# Fitting a minibinder to a strand of a phage tail protein

The most distinctive residue at this site is a phenylalanine set between an arginine and a glutamate on a strand of the target, a phage tail protein from Acetobacterium wieringae. All structures and binding effects here are computed, not measured.

Target: MADSIIITTSKGREKLAKASVGAITLPAITQIGFGTGGHNIGTGEPTQPDPAATVVPGEVVKKDIESYTFPIATTVSILGILDQSEGNGHSISAYGLYDSAGDLIVLMHTVPSPKTAETRFERSINNAF

Starting binder, 63 residues: MTIVTLTNKSGKVRVFELNSPLRRRSYRYRDGYFEIVEDDSNGSVLIQFTPIEDIESVEVEEV

A model of the two together, with the target as the first chain:
């Protein structure tokens, strides 16, 4: 029983492979998308993310990442924030990390969490390598 | 199961179930705010962020 499922997309894996030999410079992660898809409607359980996805399912907000940290050497923790004016009335269940080239690199599906205008909404995503 | 009931001074009431098979939530008071945080295998989300000055009550009940 999974409470969240995270993957590196096919595009992300391709870029990692090419960067490993210097065929490209790996573009930085710069944006986070918030979406309403990626879960079983009846149960709320996250579904397996599609590796071929190019956009966050049901994306309602896409914006710059707020910050990043490295809780351990091989994991980046990315913070994204919906302020009081953003995403209201939606239940957020999908998150994506986009690089500076505009490609979706990481896709995460979670149980839905409601966003209201009463509060900001902060999501951290731990992407381990 | 733990239930947290947040009542604002405006009269608005929000209810949070903290622990279930798919949801691991906790509450905390931090930097003048009441917060509900939900943890999962790959990170966390802050889903409630309320200034303490706006709160009438927080009730915590184990059922």
């Amino acid at each position: 029983m999974a409470d969240s499922i995270i993957i590196t997309t096919s595009k992300g894996r391709e870029k990692l492979a090419k960067a490993s030999v210097g065929a490209i410079t790996l573009p930085a992660i710069t944006q986070i998308g918030f979406g309403t898809g990626g879960h079983n409607i009846g149960t709320g359980e996250p579904t397996q993310p599609d590796p071929a996805a190019t956009v966050v399912p049901g994306e309602v907000v896409k914006k710059d990442i707020e910050s990043y940290t490295f809780p351990i050497a091989t994991t980046v923790s990315i913070l994204g924030i919906l302020d009081q004016s953003e995403g209201n009335g939606h239940s957020i269940s999908a998150y994506g990390l986009y690089d500076s080239a505009g490609d979706l690199i990481v896709l995460m599906h979670t149980v839905p969490s409601p966003k209201t205008a009463e509060t900001r909404f902060e999501r951290s995503i731990n992407n381990a390598f | 199961m733990t239930i947290v009931t947040l009542t604002n001074k405006s009269g608005k009431v929000r209810v949070f179930e903290l622990n279930s098979p798919l949801r691991r939530r906790s509450y905390r008071y931090r930097d003048g705010y009441f917060e509900i945080v939900e943890d999962d295998s790959n990170g966390s989300v802050l889903i409630q962020f309320t200034p303490i000055e706006d709160i009438e009550s927080v009730e915590v009940e184990e059922v």

The binder's fifth strand pairs with the target strand carrying that residue, Phe121, while binder loops reach the target's N-terminus. Each mutant is built on the current lead and compared with it.

## The fifth strand and the turn into it

Bottom line on I47D: predicted binding is about the same. Ile47, on the binder's fifth strand, only grazes the target's Ser113, Thr119 and Phe121. Asp hydrogen-bonds to Thr119, but contacts elsewhere are both won and lost, and the starting design remains the lead.

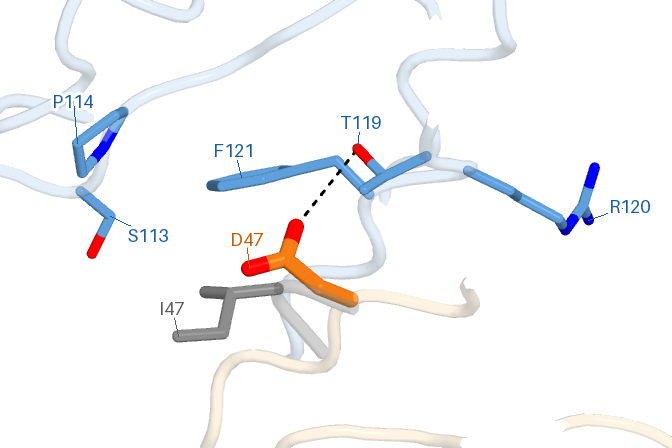
I47D near target Ser113, Thr119 and Phe121, with the old side chain gray, the new one orange and target residues blue. Here and below, any dashes link polar atoms that lie close in one sampled model; the discussion ignores those that don't recur across predictions.

In the N42F variant, predicted recognition of the target is far poorer. The binder's loop residue Asn42 hydrogen-bonds to target Ser4, packs against Ile6 and pairs its backbone with Asn126. Phe gives no reliable pose, perhaps because a ring cannot replace the amide's hydrogen bonds.

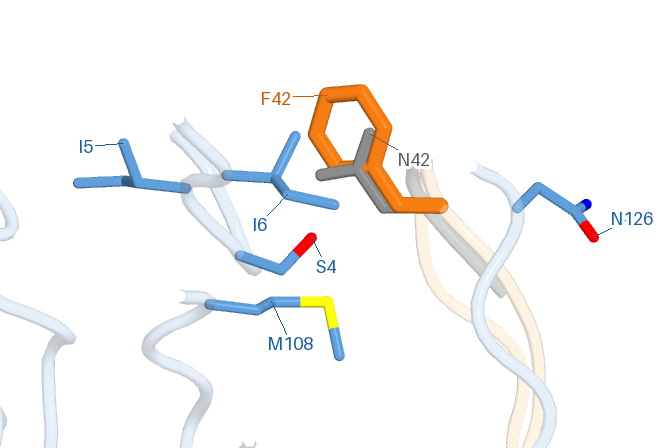
N42F with target Ser4, Ile6 and Asn126.

Per the model, N42R probably lowers affinity sharply. Again no convincing complex forms. Arg can donate hydrogen bonds, so polarity alone seems insufficient, and its length may not suit the space beside target Ser4.

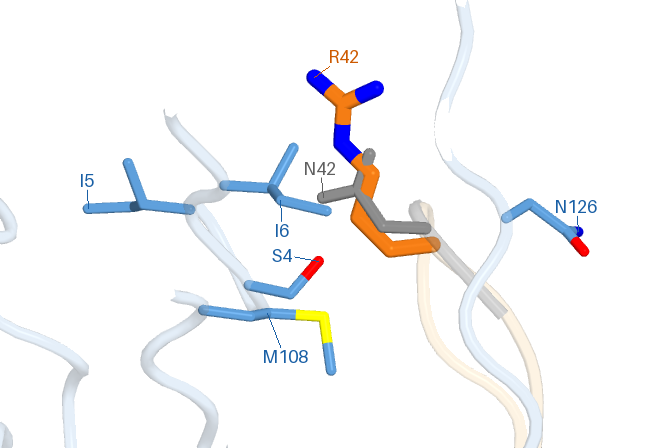
N42R with target Ser4, Ile6 and Asn126.

Re: G43E, this mutant is expected to bind much more loosely. Gly43 opens the binder's fifth strand and brushes target Arg123, Ser124 and Asn126. Glu leaves the pose uncertain, so the turn may need glycine's flexibility or small size.

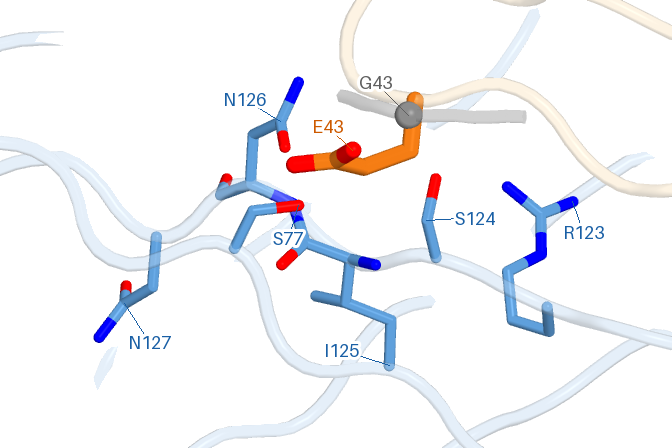
G43E laid onto the earlier design's pose, near target Arg123, Ser124 and Asn126.

When L46K is applied, contact with the target should weaken greatly. Binder Leu46 pairs its backbone with target Glu122 and packs against it. Lys might seem a natural partner for that acid, yet no dependable pose results. Losing a hydrophobic strand residue may be the problem.

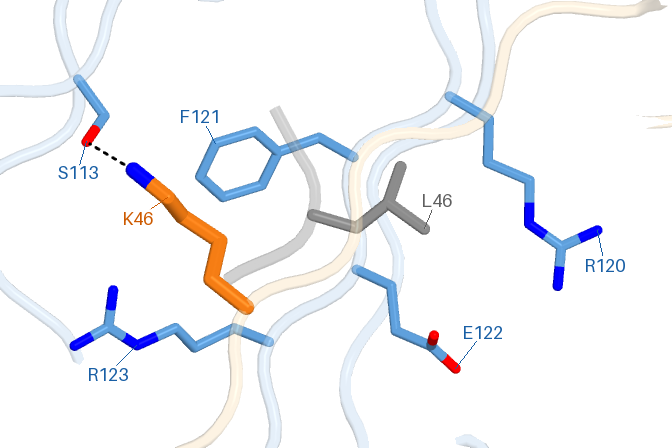
L46K with target Phe121, Glu122 and Arg123.

Bottom line on N42L: much poorer predicted binding, with no settled pose. Leu is close to Asn in size, so bulk is unlikely to be the whole story. Taken together, the substitutions suggest that the starting design relies on Asn's compact amide or its ease in turns.

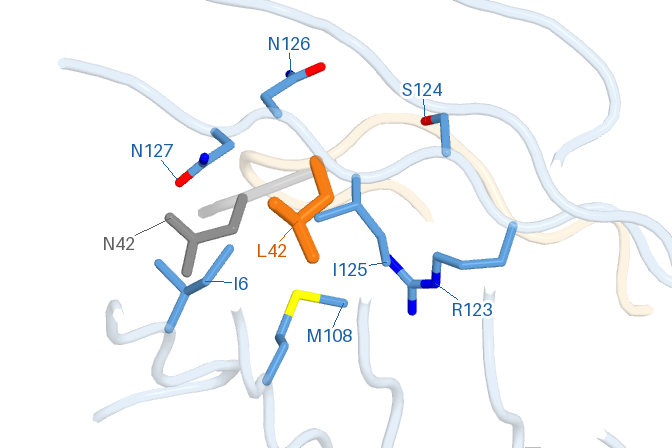
N42L laid onto the earlier design's pose, near target Ile6, Ser124 and Asn126.

## The fourth and fifth strands

In the E35I variant, modelled recognition of the target is better, and this mutant becomes the lead. Neither side chain, on the binder's fourth strand, keeps contact with the target, so the effect looks indirect; Ile's preference for strands may help. Binder Arg30 gains a salt bridge to target Glu122, Phe49 packs on Glu122 and Ile47 on Pro114, while some fifth-strand contacts lapse.

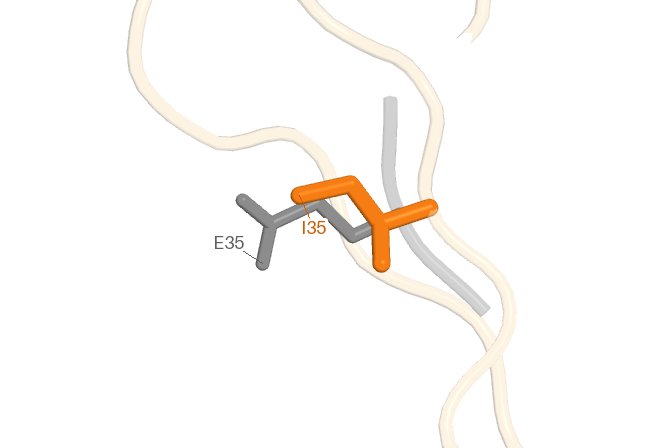
E35I, with no target residue close enough to be drawn.

Per the model, F49L probably lowers affinity. The binder's Phe49 lies against target Arg120 and Glu122, whereas Leu hardly reaches the target, and binder Ile47 loses its packing too. A flat ring likely covers those long side chains better.

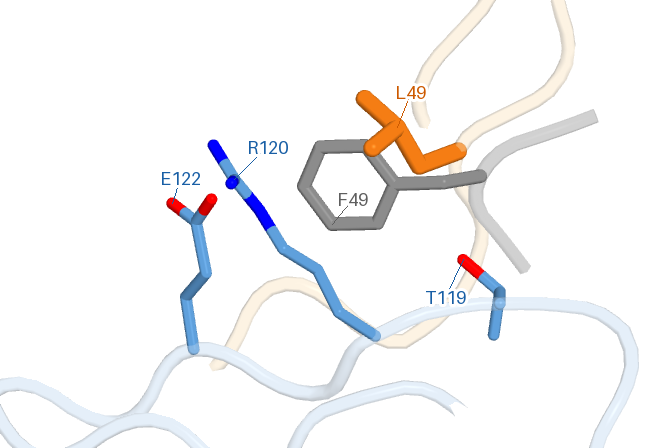
F49L with target Thr119, Arg120 and Glu122.

Re: D40F, this mutant is predicted to bind far more tightly and takes over as lead, carrying E35I along. Asp40, on the binder's fourth strand, hydrogen-bonds to target Ser4 and forms a salt bridge with Arg123. Phe gives up both and packs against Asp3, Thr110, Val111 and Arg123. Burying that patch, and removing a negative charge beside Asp3, plausibly outweighs the lost bonds.

The strand pairing also differs in this lead. Binder Val45 now pairs with target Ser124, formerly Ser44's partner, so the gain may not be purely local.

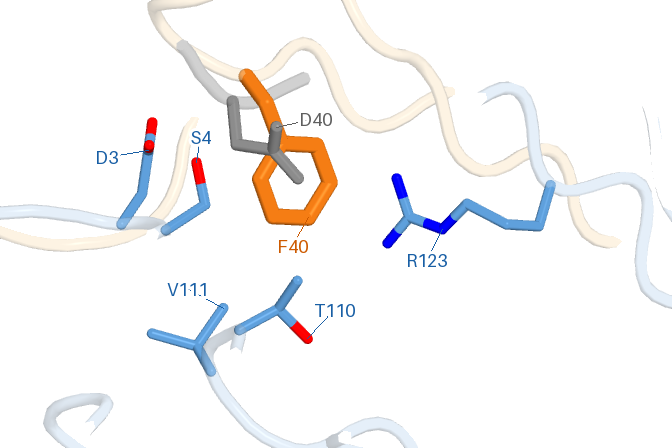
D40F with target Asp3, Thr110, Val111 and Arg123.

## Around the target's Asp3 and Glu118

When S41K is applied, contact with the target should persist about unchanged. Binder loop residue Ser41 hydrogen-bonds to target Asp3 through side chain and backbone. Lys keeps the backbone bond, packs on Asp3 and bonds to Met1's backbone instead. The trade looks even, and Ser stays.

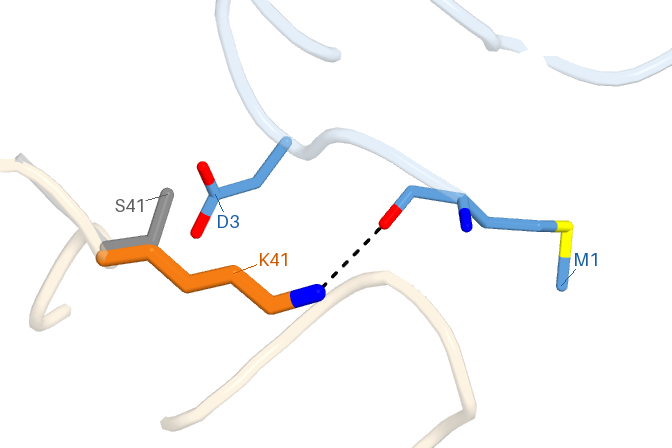
S41K with target Met1 and Asp3.

Bottom line on K12R: predicted binding is essentially unaffected. Lys12, on the binder's second strand, rests on target Glu118. Arg adds a salt bridge there and touches Thr116, but a peripheral ion pair may gain little in competition with water. Lys is retained.

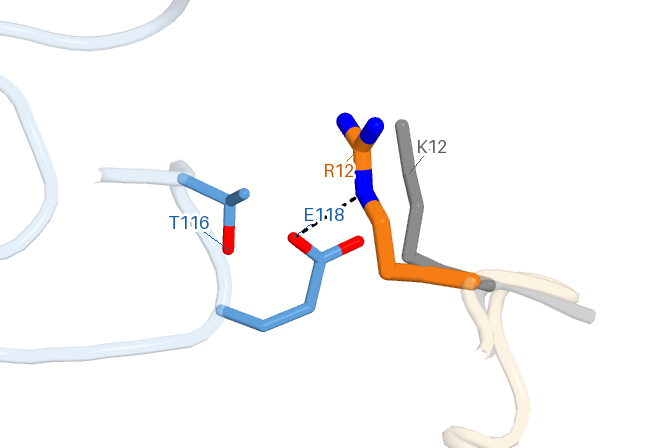
K12R with target Thr116 and Glu118.

## The paired strand and its flanks

In the Q48N variant, predicted recognition is poorer. Both amides pack on target Phe121 from the binder's fifth strand, so the contacts don't explain the drop. Asn's shorter reach or weaker strand preference could contribute.

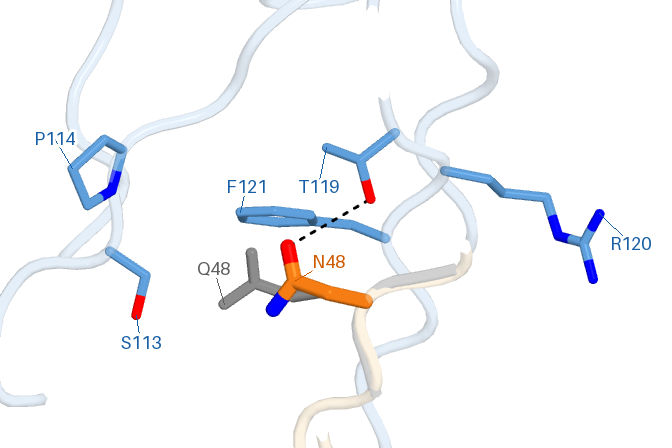
Q48N with target Thr119, Arg120 and Phe121.

Per the model, F40S probably cuts affinity drastically. Ser only skims target Asp3, Ser4 and Arg123, and the ring's packing on Thr110 and Val111 disappears. Some polar contacts return elsewhere without compensating. Ser also lacks Asp's charge, which suggests that Phe contributes through packing and not just charge removal.

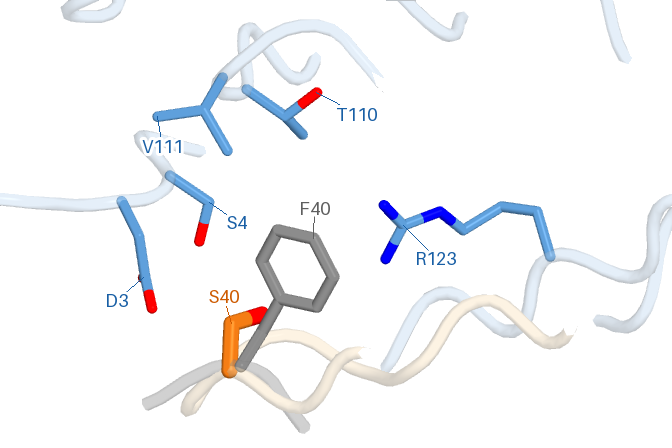
F40S with target Asp3, Thr110, Val111 and Arg123.

Re: V45N, expect this mutant to bind much like the current lead, which stands. Binder Val45 holds target Ser124 through its backbone. Asn keeps that pairing and adds hydrogen bonds to Ser124 and Arg123, suggesting that the backbone does the useful work here.

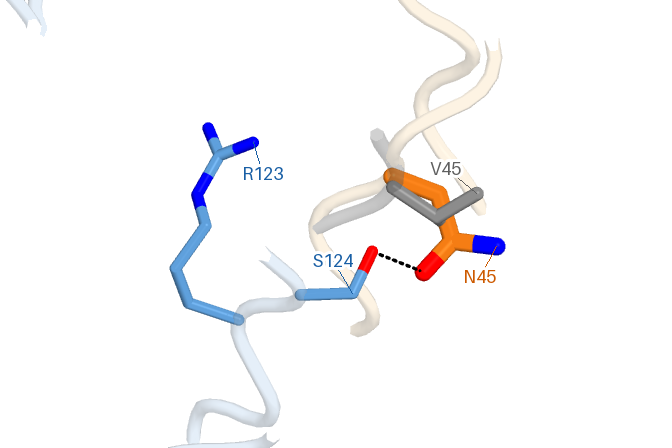
V45N with target Arg123 and Ser124.

When R14M is applied, contact with the target should weaken. In the lead, Arg14 on the binder's second strand only lightly touches target Thr116, Glu118 and Thr119. Met packs on the latter two, so the contacts don't account for the loss. A positive charge near Glu118 may help even without a steady salt bridge.

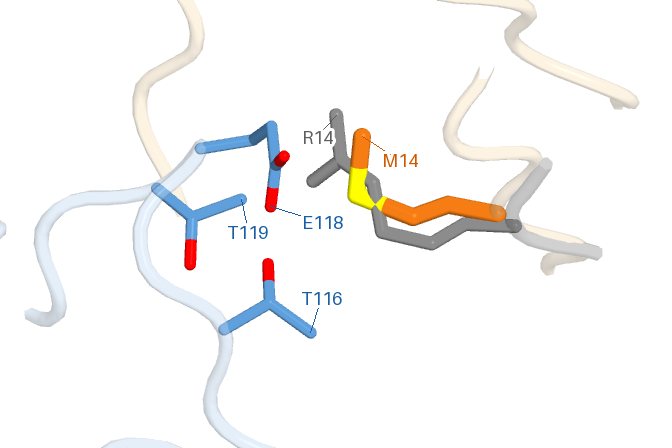
R14M with target Thr116, Glu118 and Thr119.

Bottom line on T50W: little change in predicted binding. Thr50, farther along the binder's fifth strand, makes glancing contact with target Glu118 and Thr119. Trp packs on both, but covering this polar edge apparently earns little, and Thr stays.

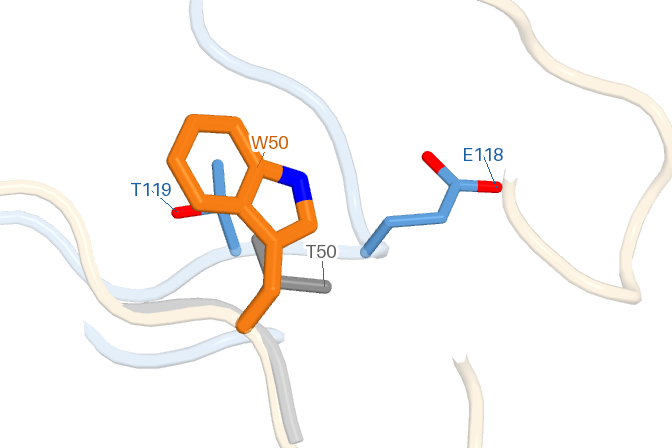
T50W with target Glu118 and Thr119.

In the F49Q variant, modelled recognition is poorer. Gln keeps the binder's backbone pairing with target Arg120 and adds a side-chain hydrogen bond to it, but loses the packing on Arg120 and Glu122. As with Leu, the missing ring is the likely cause.

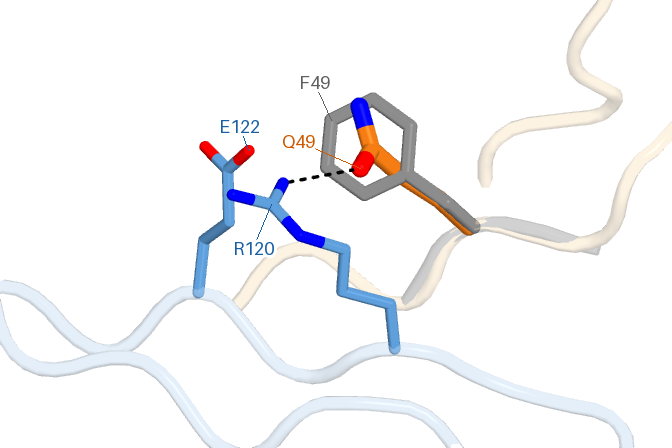
F49Q with target Arg120 and Glu122.

## The whole interface

The best design is E35I/D40F, predicted to bind far better than the start, with a confidently modelled interface.

Final binder: MTIVTLTNKSGKVRVFELNSPLRRRSYRYRDGYFIIVEDFSNGSVLIQFTPIEDIESVEVEEV

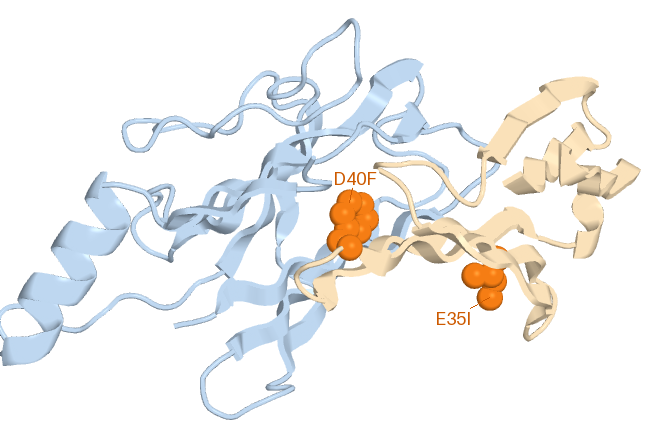
The final complex, with the target pale blue, the binder pale orange and the side chains that differ from the start as orange spheres.

The predictions favor a binder strand whose backbone pairs with target Arg120, Glu122 and Ser124, supported by aromatic side chains at either end. Binder Phe40 covers the patch around target Thr110, Val111 and Arg123, and Phe49 lies across Arg120 and Glu122. Between them, Leu46 and Gln48 pack on target Phe121. Alongside, binder Leu22 and Arg23 rest on target Val111, and Ser41 holds Asp3.

The models also prefer Ile over Glu at binder position 35 and Arg over Met at 14. Asn42 and Gly43 are worth keeping, though they were tested only on the starting design. The predictions argue against Lys at 46, a shorter amide at 48 and giving up either ring, while extra polar bonds at 12, 45 or 47 and added bulk at 41 or 50 bring no clear gain.